The target was a non-specific serine/threonine protein kinase from Candidatus Hadarchaeia.

Target sequence, possibly a single domain: MAQEKGTVGVKVSEDFQEFLRKGEGWKYERLEKDSEMRKVVERVFDASTLLTLYHLINRGTLDRFGGAVSTGKEAHVFRALNPEGEYVAVKIYRVATSDFKNMYRYLVVDPRFRGIHRDRRQVVYAWASREYKNLQRAGEAGVSSPRAIDYEKNVLVMEFMGEEGLPYPRMKDSPPADPERVFRKLLKEVKLLYREAKLVHADLSEYNVLLSPDPILIDFSLGTDVSSPMAEEFLRRDLSNLSNFFRRQGVSVPPLAELLEEVKGEG

Starting nanobody sequence, numbered sequentially: QLQLVESGGGLVQAGGSLRLSCTASGSILYMGWFRQGPGKEREFVAVIDWSDGSTYYVDSVKGRFTISRDNAKNTLYLQMNSLKSEDTAVYYCAAFGVSDNFLHFYWGKGTRVTVSS

Co-folded model of the target and the binder:
Amino acid sequence: MAQEKGTVGVKVSEDFQEFLRKGEGWKYERLEKDSEMRKVVERVFDASTLLTLYHLINRGTLDRFGGAVSTGKEAHVFRALNPEGEYVAVKIYRVATSDFKNMYRYLVVDPRFRGIHRDRRQVVYAWASREYKNLQRAGEAGVSSPRAIDYEKNVLVMEFMGEEGLPYPRMKDSPPADPERVFRKLLKEVKLLYREAKLVHADLSEYNVLLSPDPILIDFSLGTDVSSPMAEEFLRRDLSNLSNFFRRQGVSVPPLAELLEEVKGEG
Amino acid sequence: QLQLVESGGGLVQAGGSLRLSCTASGSILYMGWFRQGPGKEREFVAVIDWSDGSTYYVDSVKGRFTISRDNAKNTLYLQMNSLKSEDTAVYYCAAFGVSDNFLHFYWGKGTRVTVSS
């Protein structure tokens, strides 16, 4: 998830600002002014997070921050610029307010994270680390997803999925014009993720797909190794969520058993 | 845009005190102090939330250093008491502020503090 410096060919319409506000809340439209930006940052950043951002800036990962493009209970996503003036997305996990007990439950079913301590900070830091590692695997497998750039503690830096500082819309908010084509492409992405990246997304739905207009998978925080005893249950849930959405879009979606064989089968 | 001007560094005996100042121009969200000792990486010392005055310190200076602000003068202070030789460093004022609808991290040029044993 972006915004750019200088001469801008992109005009942000009131309709587009309203679109962004519907999905992720009030902050994005009001971040056009310095005073509104200050209010959002004051609610999210603490000293520990500022120190983490300092480290990322000092090593050349970041330069400066734009407004929030997504807000939630566990994390906020900000658009930002690197030293070359290119947009990046910065996801900041909230340590104090996150549901770390539920986060812990999802972490320990993944063999990669069985040894973590049930401590709020360590769980949140492992969660950010897991998303970073999942994005790396997805990218190496050729999945359409944000490139992992860097992370430290509760801060993840990744590719901004958008144009000229404006994020691509979520599939939930801007349903595809050709839903059958998008369904087939998404099924291919899930197949690559499972077979090549050895991951199940575990939180896949129309809320976690962006359209450019091709589908882009986002929010890999629950992504789980296929060797997990929970992997099949998570994959069934992912495919069921997509099936329900695309049936509402008029697509003739095969039964779940056929989708599972398509994703997991011989290849 | 946002400019930081530090002062107050100098030579002081161990156990002594020193007060650093940093005057800022522009819009500020957080200000703080970092330091870089000889042959070491720059490290965090203290930060203050400009709006509510909340403060945060690295453990090695807690109880000895006090960060404060004067909003009317847009000035940050660091009162350093019970100084030790390991506090010898170039001290940098830092600000996290807003310019052109972006958040920036700004640095001063630094002021040298030398603590003699």
């Amino acid at each position: 998830m972006a915004q750019e410096k200088g001469t801008v060919g992109v005009k942000v319409s009131e309709d587009f600002q309203e679109f962004l506000r519907k999905g992720e809340g009030w902050k994005y439209e009001r971040l056009e002014k310095d005073s509104e930006m200050r209010k959002v940052v004051e609610r999210v950043f603490d000293a520990s997070t500022l120190l983490t951002l300092y480290h990322l800036i000092n090593r050349g990962t970041l330069d400066r921050f734009g407004g929030a493009v997504s807000t939630g209970k566990e994390a906020h996503v900000f658009r930002a610029l690197n030293p070359e003036g290119e947009y990046v997305a910065v996801k900041i996990y909230r340590v104090a307010t996150s549901d770390f007990k539920n986060m812990y439950r999802y972490l320990v079913v993944d063999p990669r994270f069985r040894g973590i301590h049930r401590d709020r900070r360590q769980v949140v830091y492992a969660w950010a680390s897991r998303e970073y590692k999942n994005l790396q695997r997805a990218g190496e497998a050729g999945v359409s997803s944000p490139r992992a750039i860097d992370y430290e503690k509760n801060v993840l830096v990744m590719e901004f999925m958008g144009e000229e500082g404006l994020p691509y819309p979520r599939m939930k908010d801007s349903p595809p014009a050709d839903p059958e084509r998008v369904f087939r492409k998404l099924l291919k992405e899930v197949k690559l993720l499972y077979r090549e990246a050895k991951l199940v997304h575990a939180d896949l739905s129309e809320y976690n797909v962006l359209l450019s207009p091709d589908p882009i998978l986002i929010d890999f925080s629950l992504g789980t190794d296929v060797s997990s005893p929970m992997a099949e249950e998570f994959l069934r849930r992912d495919l069921s969520n997509l099936s329900n959405f695309f049936r509402r879009q008029g697509v003739s979606v095969p039964p779940l058993a056929e989708l599972l064989e398509e994703v997991k089968g011989e290849g | 845009q946002l400019q930081l001007v530090e002062s107050g560094g100098g030579l002081v005996q161990a156990g002594g005190s020193l007060r650093l100042s940093c005057t800022a121009s522009g819009s500020i969200l957080y200000m703080g102090w970092f330091r870089q000792g000889p042959g070491k990486e720059r490290e965090f010392v203290a930060v203050i939330d400009w709006s509510d005055g909340s403060t945060y310190y690295v453990d090695s200076v807690k109880g000895r250093f006090t960060i404060s602000r004067d909003n009317a003068k847009n000035t940050l202070y660091l009162q350093m008491n019970s100084l030790k030789s390991e506090d010898t460093a170039v001290y940098y004022c830092a600000a996290f502020g807003v310019s052109d609808n972006f958040l920036h991290f700004y640095w001063g040029k630094g002021t040298r503090v030398t603590v003699s044993s």

All structures, and all effects of a replacement on binding, were computed rather than measured.

## Variant 1: His104Gln

The nanobody's His104, which rested against Arg64 in a target strand, became glutamine. This was predicted to boost binding greatly, and the variant became the working design. Gln104 still met Arg64, while the binder's Leu103 moved from target Met37 and Val41 to Phe45. A flexible, neutral amide may suit the arginine better, though the contacts hardly explain so large a gain.

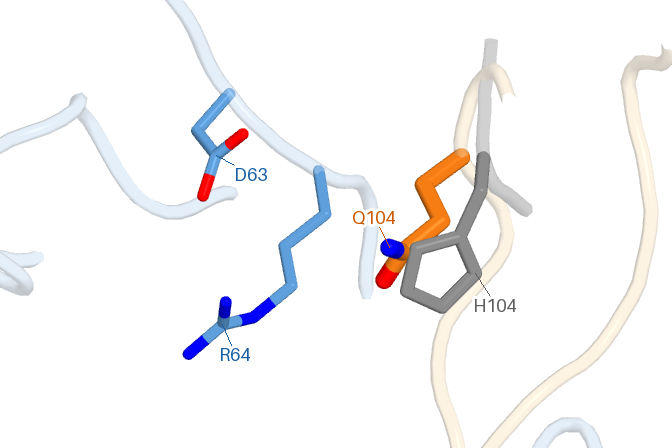
His104Gln beside target Asp63 and Arg64, with the old side chain gray, the new one orange and target residues blue. Only one of the repeated predictions is pictured each time, with dashes for its possible hydrogen bonds; the discussion ignores those that don't recur across predictions.

## Variant 2: Phe102Gln

Glutamine replaced Phe102, whose ring lay against target Arg64, Phe65, Gly66 and Leu81. Predicted binding diminished. Gln102 kept only Arg64 and Gly66, and the nanobody shifted. A polar side chain probably covered the hydrophobic Phe65 and Leu81 poorly.

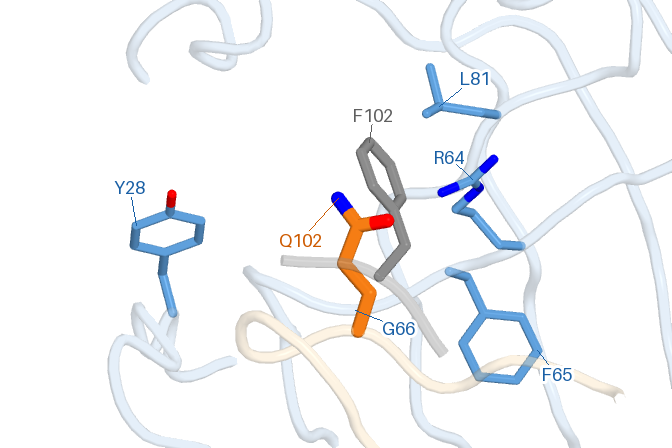
Phe102Gln among target Arg64, Phe65, Gly66 and Leu81.

## Variant 3: Ile28Val and Tyr30Thr

Ile28, hydrogen-bonded through its backbone to target Arg38, became valine. Tyr30, which touched target Phe45, Asp46 and Leu50 and hydrogen-bonded to the Phe45 backbone, became threonine. The pair was predicted to leave binding about unchanged and was not kept. Val28 only grazed Arg38, and Thr30 retained just Leu50. A new contact between binder Val47 and target Ala47 may have offset the losses.

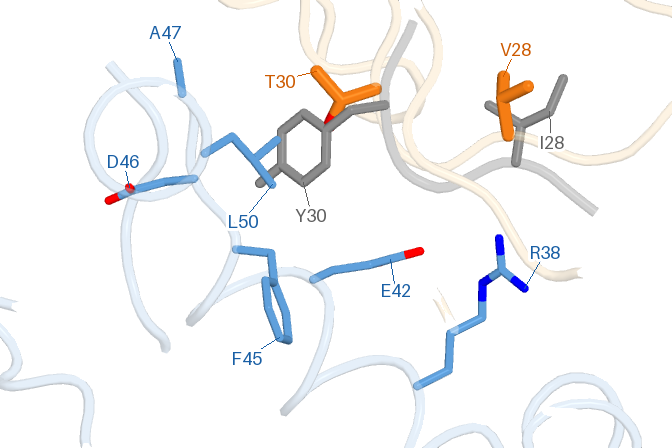
Ile28Val and Tyr30Thr near target Arg38, Phe45 and Leu50.

## Variant 4: Ile28Asp and Tyr30His

The same residues, facing target Arg38 and the Phe45 loop, became aspartate and histidine. Binding was predicted to diminish sharply. The nanobody could not be placed reliably, so there were no new contacts to interpret. A charge at the formerly hydrophobic position 28 may have unsettled the binder's loop, but neither replacement was tested alone.

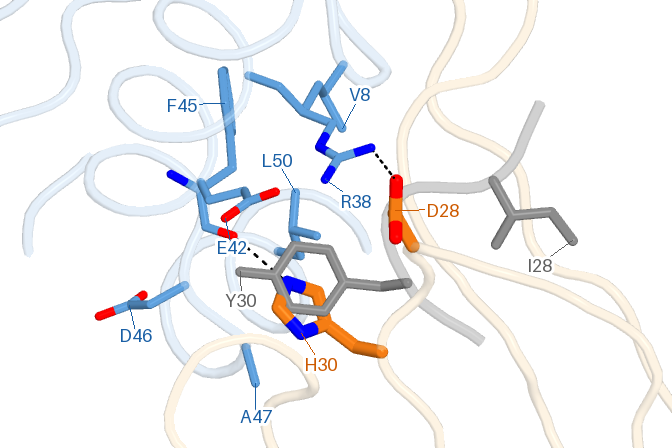
Ile28Asp and Tyr30His with target Arg38, Glu42, Phe45 and Asp46.

## Variant 5: Asp49Tyr and Gln104Thr

Tyrosine replaced Asp49, which sat near the like charge of target Glu42, and threonine replaced Gln104 beside target Arg64. Together they were predicted to diminish binding. Tyr49 reached target Asp46 and Ala47, hydrogen-bonding to the latter's backbone. Thr104 kept Arg64 and bonded to the backbone of target Asp63. These added contacts do not explain the loss.

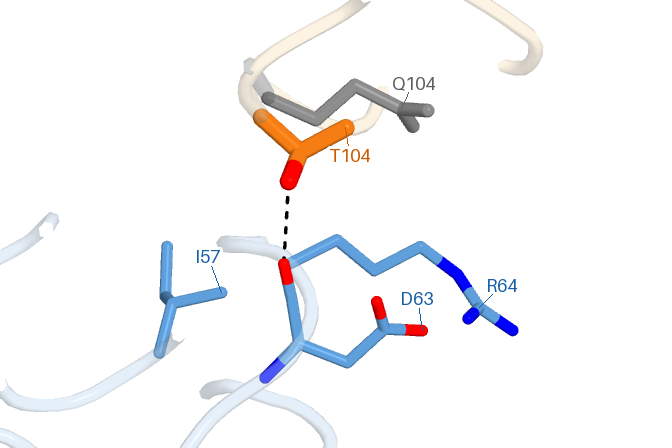
Gln104Thr beside target Ile57, Asp63 and Arg64.

## Variant 6: Phe96Tyr

Phe96, nestled among target Phe45, Leu50 and Phe65, became tyrosine. This single added hydroxyl was predicted to diminish binding severely, and no dependable arrangement of the complex emerged. Burying a hydroxyl without a hydrogen-bond partner is costly, which was plausibly the problem in this hydrophobic patch.

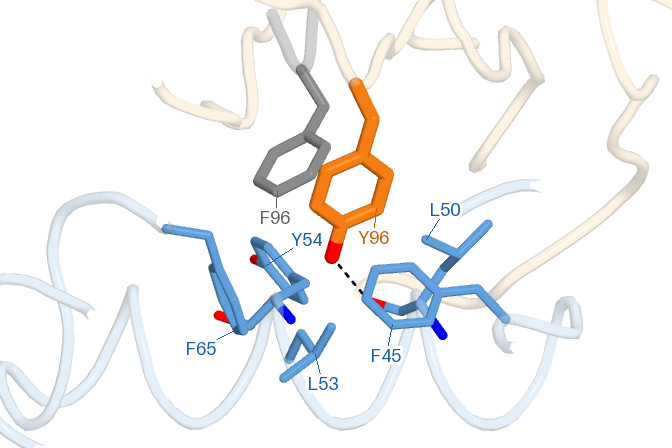
Phe96Tyr with target Phe45, Leu50 and Phe65.

## Variant 7: Leu29Asn and Tyr56Met

Leu29, lightly brushing target Arg38, Val41 and Glu42, became asparagine, while Tyr56, against target Ala47, became methionine. Predicted binding held roughly steady, and the working design stood. In a shifted complex, Asn29 contacted Arg38 and Val41 and hydrogen-bonded to the Arg38 backbone, while Met56 added target Leu51. Both positions appeared to tolerate different chemistry.

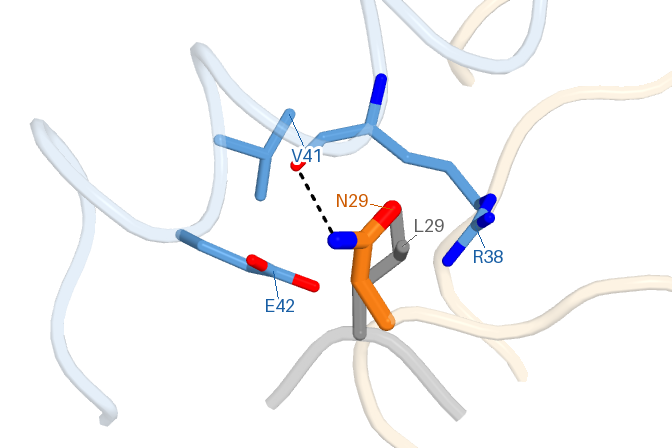
Leu29Asn facing target Arg38, Val41 and Glu42.

## Variant 8: Phe102Trp and Leu103Ala

Phe102, on target Arg64, Phe65, Gly66 and Leu81, became tryptophan. Leu103, which touched target Tyr28 and Phe45 and shared a backbone hydrogen bond with Phe65, became alanine. The pair was predicted to boost binding and entered the working design.

The nanobody shifted, bringing its Val98 against target Asp34 and Met37. Trp102 kept the old partners and added target Ala80, while Ala103 retained only the backbone bond, which needs no large side chain. The broader ring may have covered the strands better, with alanine making room, but their contributions were not separated.

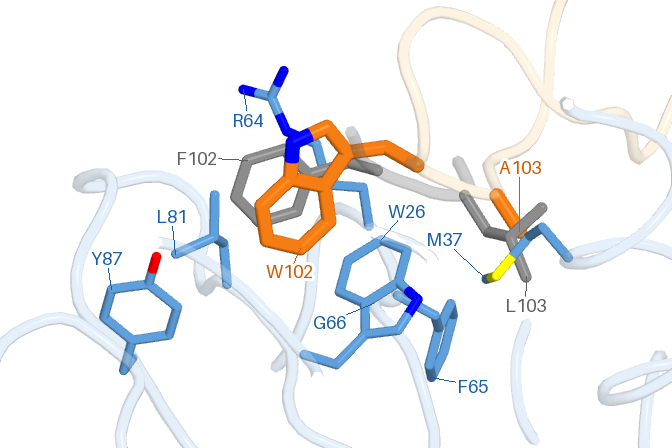
Phe102Trp and Leu103Ala by target Arg64, Phe65, Gly66 and Leu81.

## Variant 9: Ile28Val and Phe96Leu

Valine replaced Ile28, now only skimming target Arg38, and leucine replaced Phe96 against target Phe45, Leu50 and Phe65. The prediction was diminished binding. Val28 had no consistent partner, and Leu96 merely grazed target Val41, Phe45 and Leu50. Since Ile28Val had been tolerated in variant 3, the likelier cause was leucine underfilling the patch.

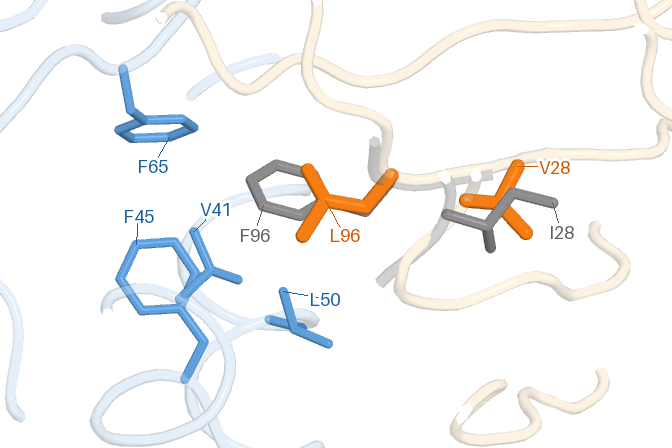
Phe96Leu and Ile28Val with target Val41, Phe45, Leu50 and Phe65.

## Variant 10: Val98Gln and Phe105Ile

Val98, touching target Asp34 and Met37, became glutamine. Phe105, lying along a target helix at Leu50, Tyr54 and Ile57, became isoleucine. This variant was predicted to diminish binding. Gln98 lost Asp34, and Ile105 no longer reached Leu50. Reduced nonpolar coverage at either site could have been responsible.

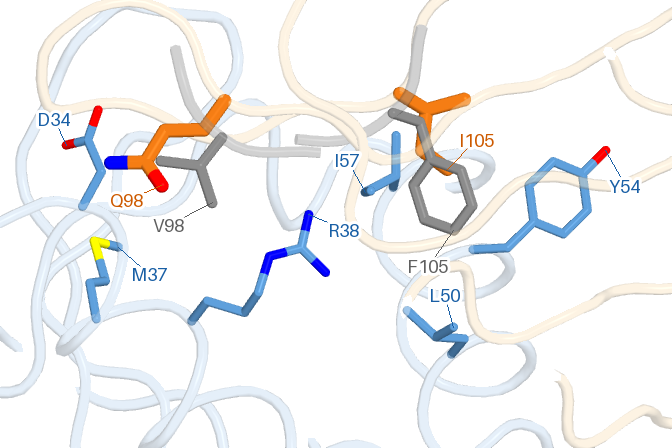
Val98Gln and Phe105Ile near target Asp34, Met37, Leu50, Tyr54 and Ile57.

## Variant 11: Tyr56Leu and Val98Lys

Leucine took the place of Tyr56 on target Ala47, and lysine that of Val98 on target Asp34 and Met37. Computed binding diminished. Leu56 kept Ala47, and Lys98 formed a salt bridge with Asp34 but left Met37. The binder's Leu29 also lost target Val41 and Glu42. The charge pair may not have repaid the lost packing.

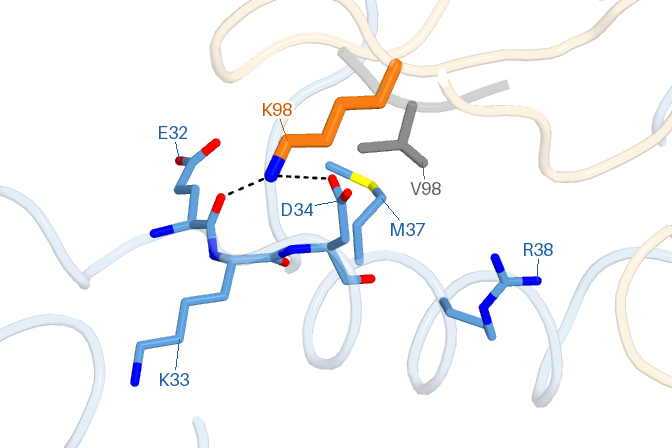
Val98Lys beside target Asp34, Met37 and Arg38.

## Variant 12: Ser51Asn and Ala103Trp

Ser51, at the fringe of target Arg38 and Glu42, became asparagine, and Ala103, backbone-bonded to target Phe65, became tryptophan. Binding was predicted to stay much the same, so neither was retained. Asn51 only brushed Glu42. Trp103 kept the bond and reached target Arg38 and Val41, but binder Val98 lost target Asp34 and Met37, suggesting an even trade.

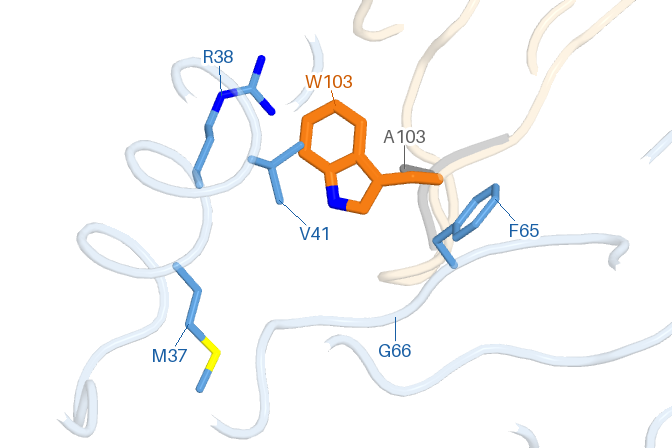
Ala103Trp among target Arg38, Val41 and Phe65.

## Variant 13: Asn101Gly and Gln104Arg

Asn101, in faint contact with target Glu32, Asp34, Met37, Phe65 and Gly66, became glycine, while Gln104, on target Arg64, became arginine. Predicted binding was essentially preserved, and the working design stayed. Gly101 remained marginal. Arg104 formed a salt bridge with target Asp63 but lay close to the positive Arg64, so attraction and repulsion may have cancelled.

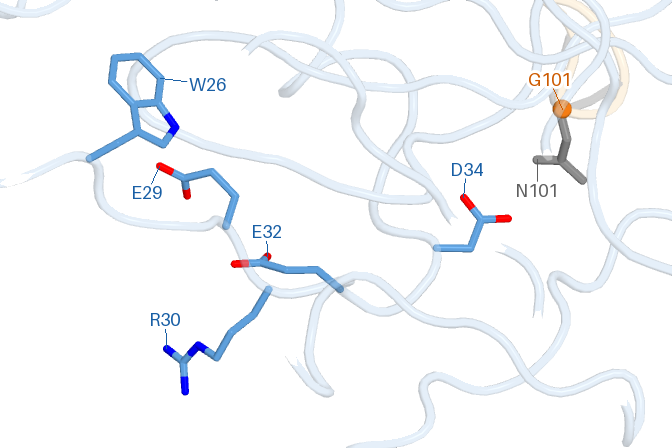
Asn101Gly near target Glu32 and Asp34.

## Variant 14: Leu29Asp and Phe105Tyr

Aspartate replaced Leu29 against target Arg38, Val41 and Glu42, and tyrosine replaced Phe105 against target Leu50, Tyr54 and Ile57. These replacements were predicted to diminish binding. Asp29 put a negative charge near Glu42, while Tyr105 exchanged packing against Leu50 for a hydrogen bond to its backbone. Either the repulsion or the added polarity could have hurt.

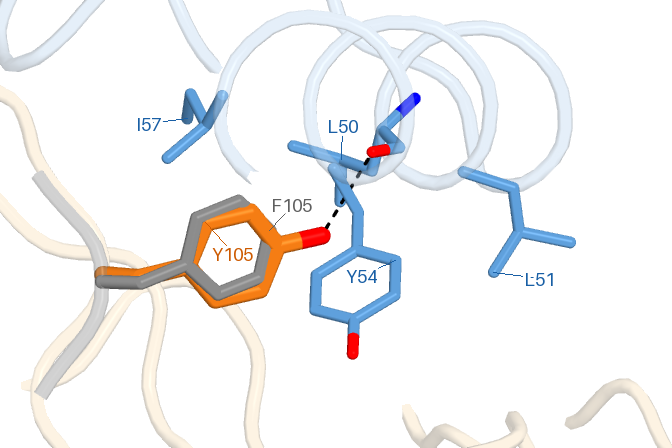
Phe105Tyr along target Leu50, Leu51, Tyr54 and Ile57.

## Variant 15: Asp49Arg and Val98Ile

Asp49, by now without a stable target contact, became arginine, and Val98, on target Asp34 and Met37, became isoleucine. The combination was predicted to boost binding and was carried forward.

Arg49 hydrogen-bonded to the backbone of target Glu42, Ile98 extended its reach to target Arg38, and binder Tyr30 gained packing and a hydrogen bond with target Ala47. Removing a negative charge near an acidic residue and enlarging a nonpolar side chain may both have helped, though neither was isolated.

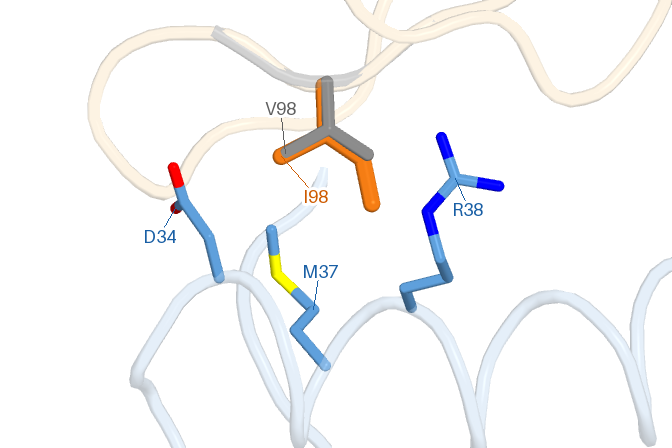
Val98Ile against target Asp34, Met37 and Arg38.

## Variant 16: Phe96Val and Asn101Arg

Phe96, on target Phe45, Leu50 and Phe65, became valine. Asn101, whose backbone now hydrogen-bonded to target Asp34, became arginine. Predicted binding diminished steeply. Val96 scarcely reached Leu50, Arg101 made only glancing contacts, and binder Tyr30 let go of target Ala47. Vacating the hydrophobic patch would fit the earlier results at position 96, although arginine may have contributed.

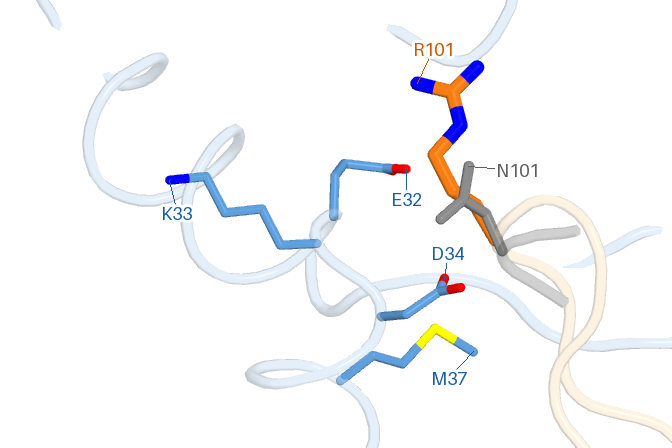
Asn101Arg near target Glu32, Asp34 and Met37.

## Variant 17: Ile28Val and Asn101Gly

Ile28 and Asn101, whose backbones bonded to target Arg38 and Asp34 respectively, became valine and glycine. Little change in binding was predicted, and the variant was not adopted. Both hydrogen bonds survived, presumably because neither depended on the side chain.

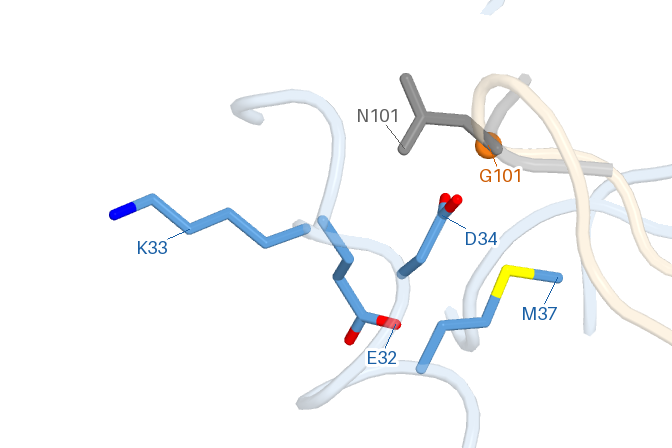
Asn101Gly beside target Glu32, Lys33, Asp34 and Met37.

## The final design

Variant 15 was the best overall, carrying Asp49Arg, Val98Ile, Phe102Trp, Leu103Ala and His104Gln. It was predicted to bind far better than the starting nanobody, with a confidently modelled interface.

Final sequence: QLQLVESGGGLVQAGGSLRLSCTASGSILYMGWFRQGPGKEREFVAVIRWSDGSTYYVDSVKGRFTISRDNAKNTLYLQMNSLKSEDTAVYYCAAFGISDNWAQFYWGKGTRVTVSS

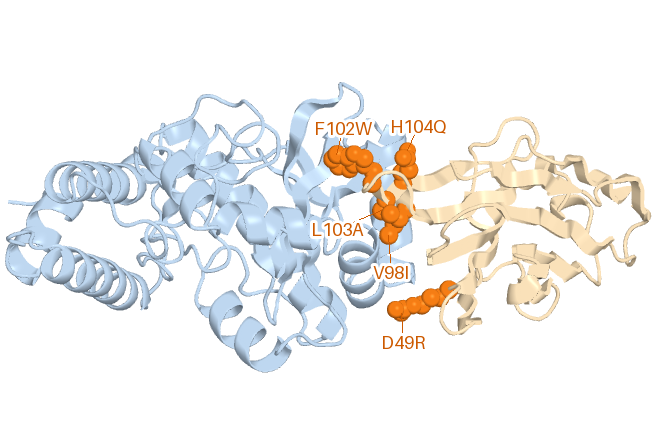
The final complex, with the target pale blue, the binder pale orange and the replaced side chains as orange spheres.

The predictions favor a binder that covers this target's hydrophobic patches with aromatic rings: Phe96 against target Phe45, Leu50 and Phe65, Trp102 across the strands bearing target Phe65, Leu81 and Tyr87, and Phe105 along the helix at target Tyr54. Binder Tyr30, Phe34, Phe44 and Trp107 extend that surface, although the last three were never varied.

Around this core, the predictions favor glutamine at binder position 104 and, as a pair, nonpolar isoleucine at 98 and arginine at 49. Positions 28, 101 and 103 bond through their backbones and accept some variation in size. They argue against a smaller or hydroxylated residue at 96 and a polar amide at 102. Less certainly, because the replacements came in pairs, they disfavor aspartate at 28 or 29, polar or charged residues at 98, and isoleucine or tyrosine at 105. An extra hydrogen bond or salt bridge is unlikely to improve predicted binding if it costs nonpolar packing.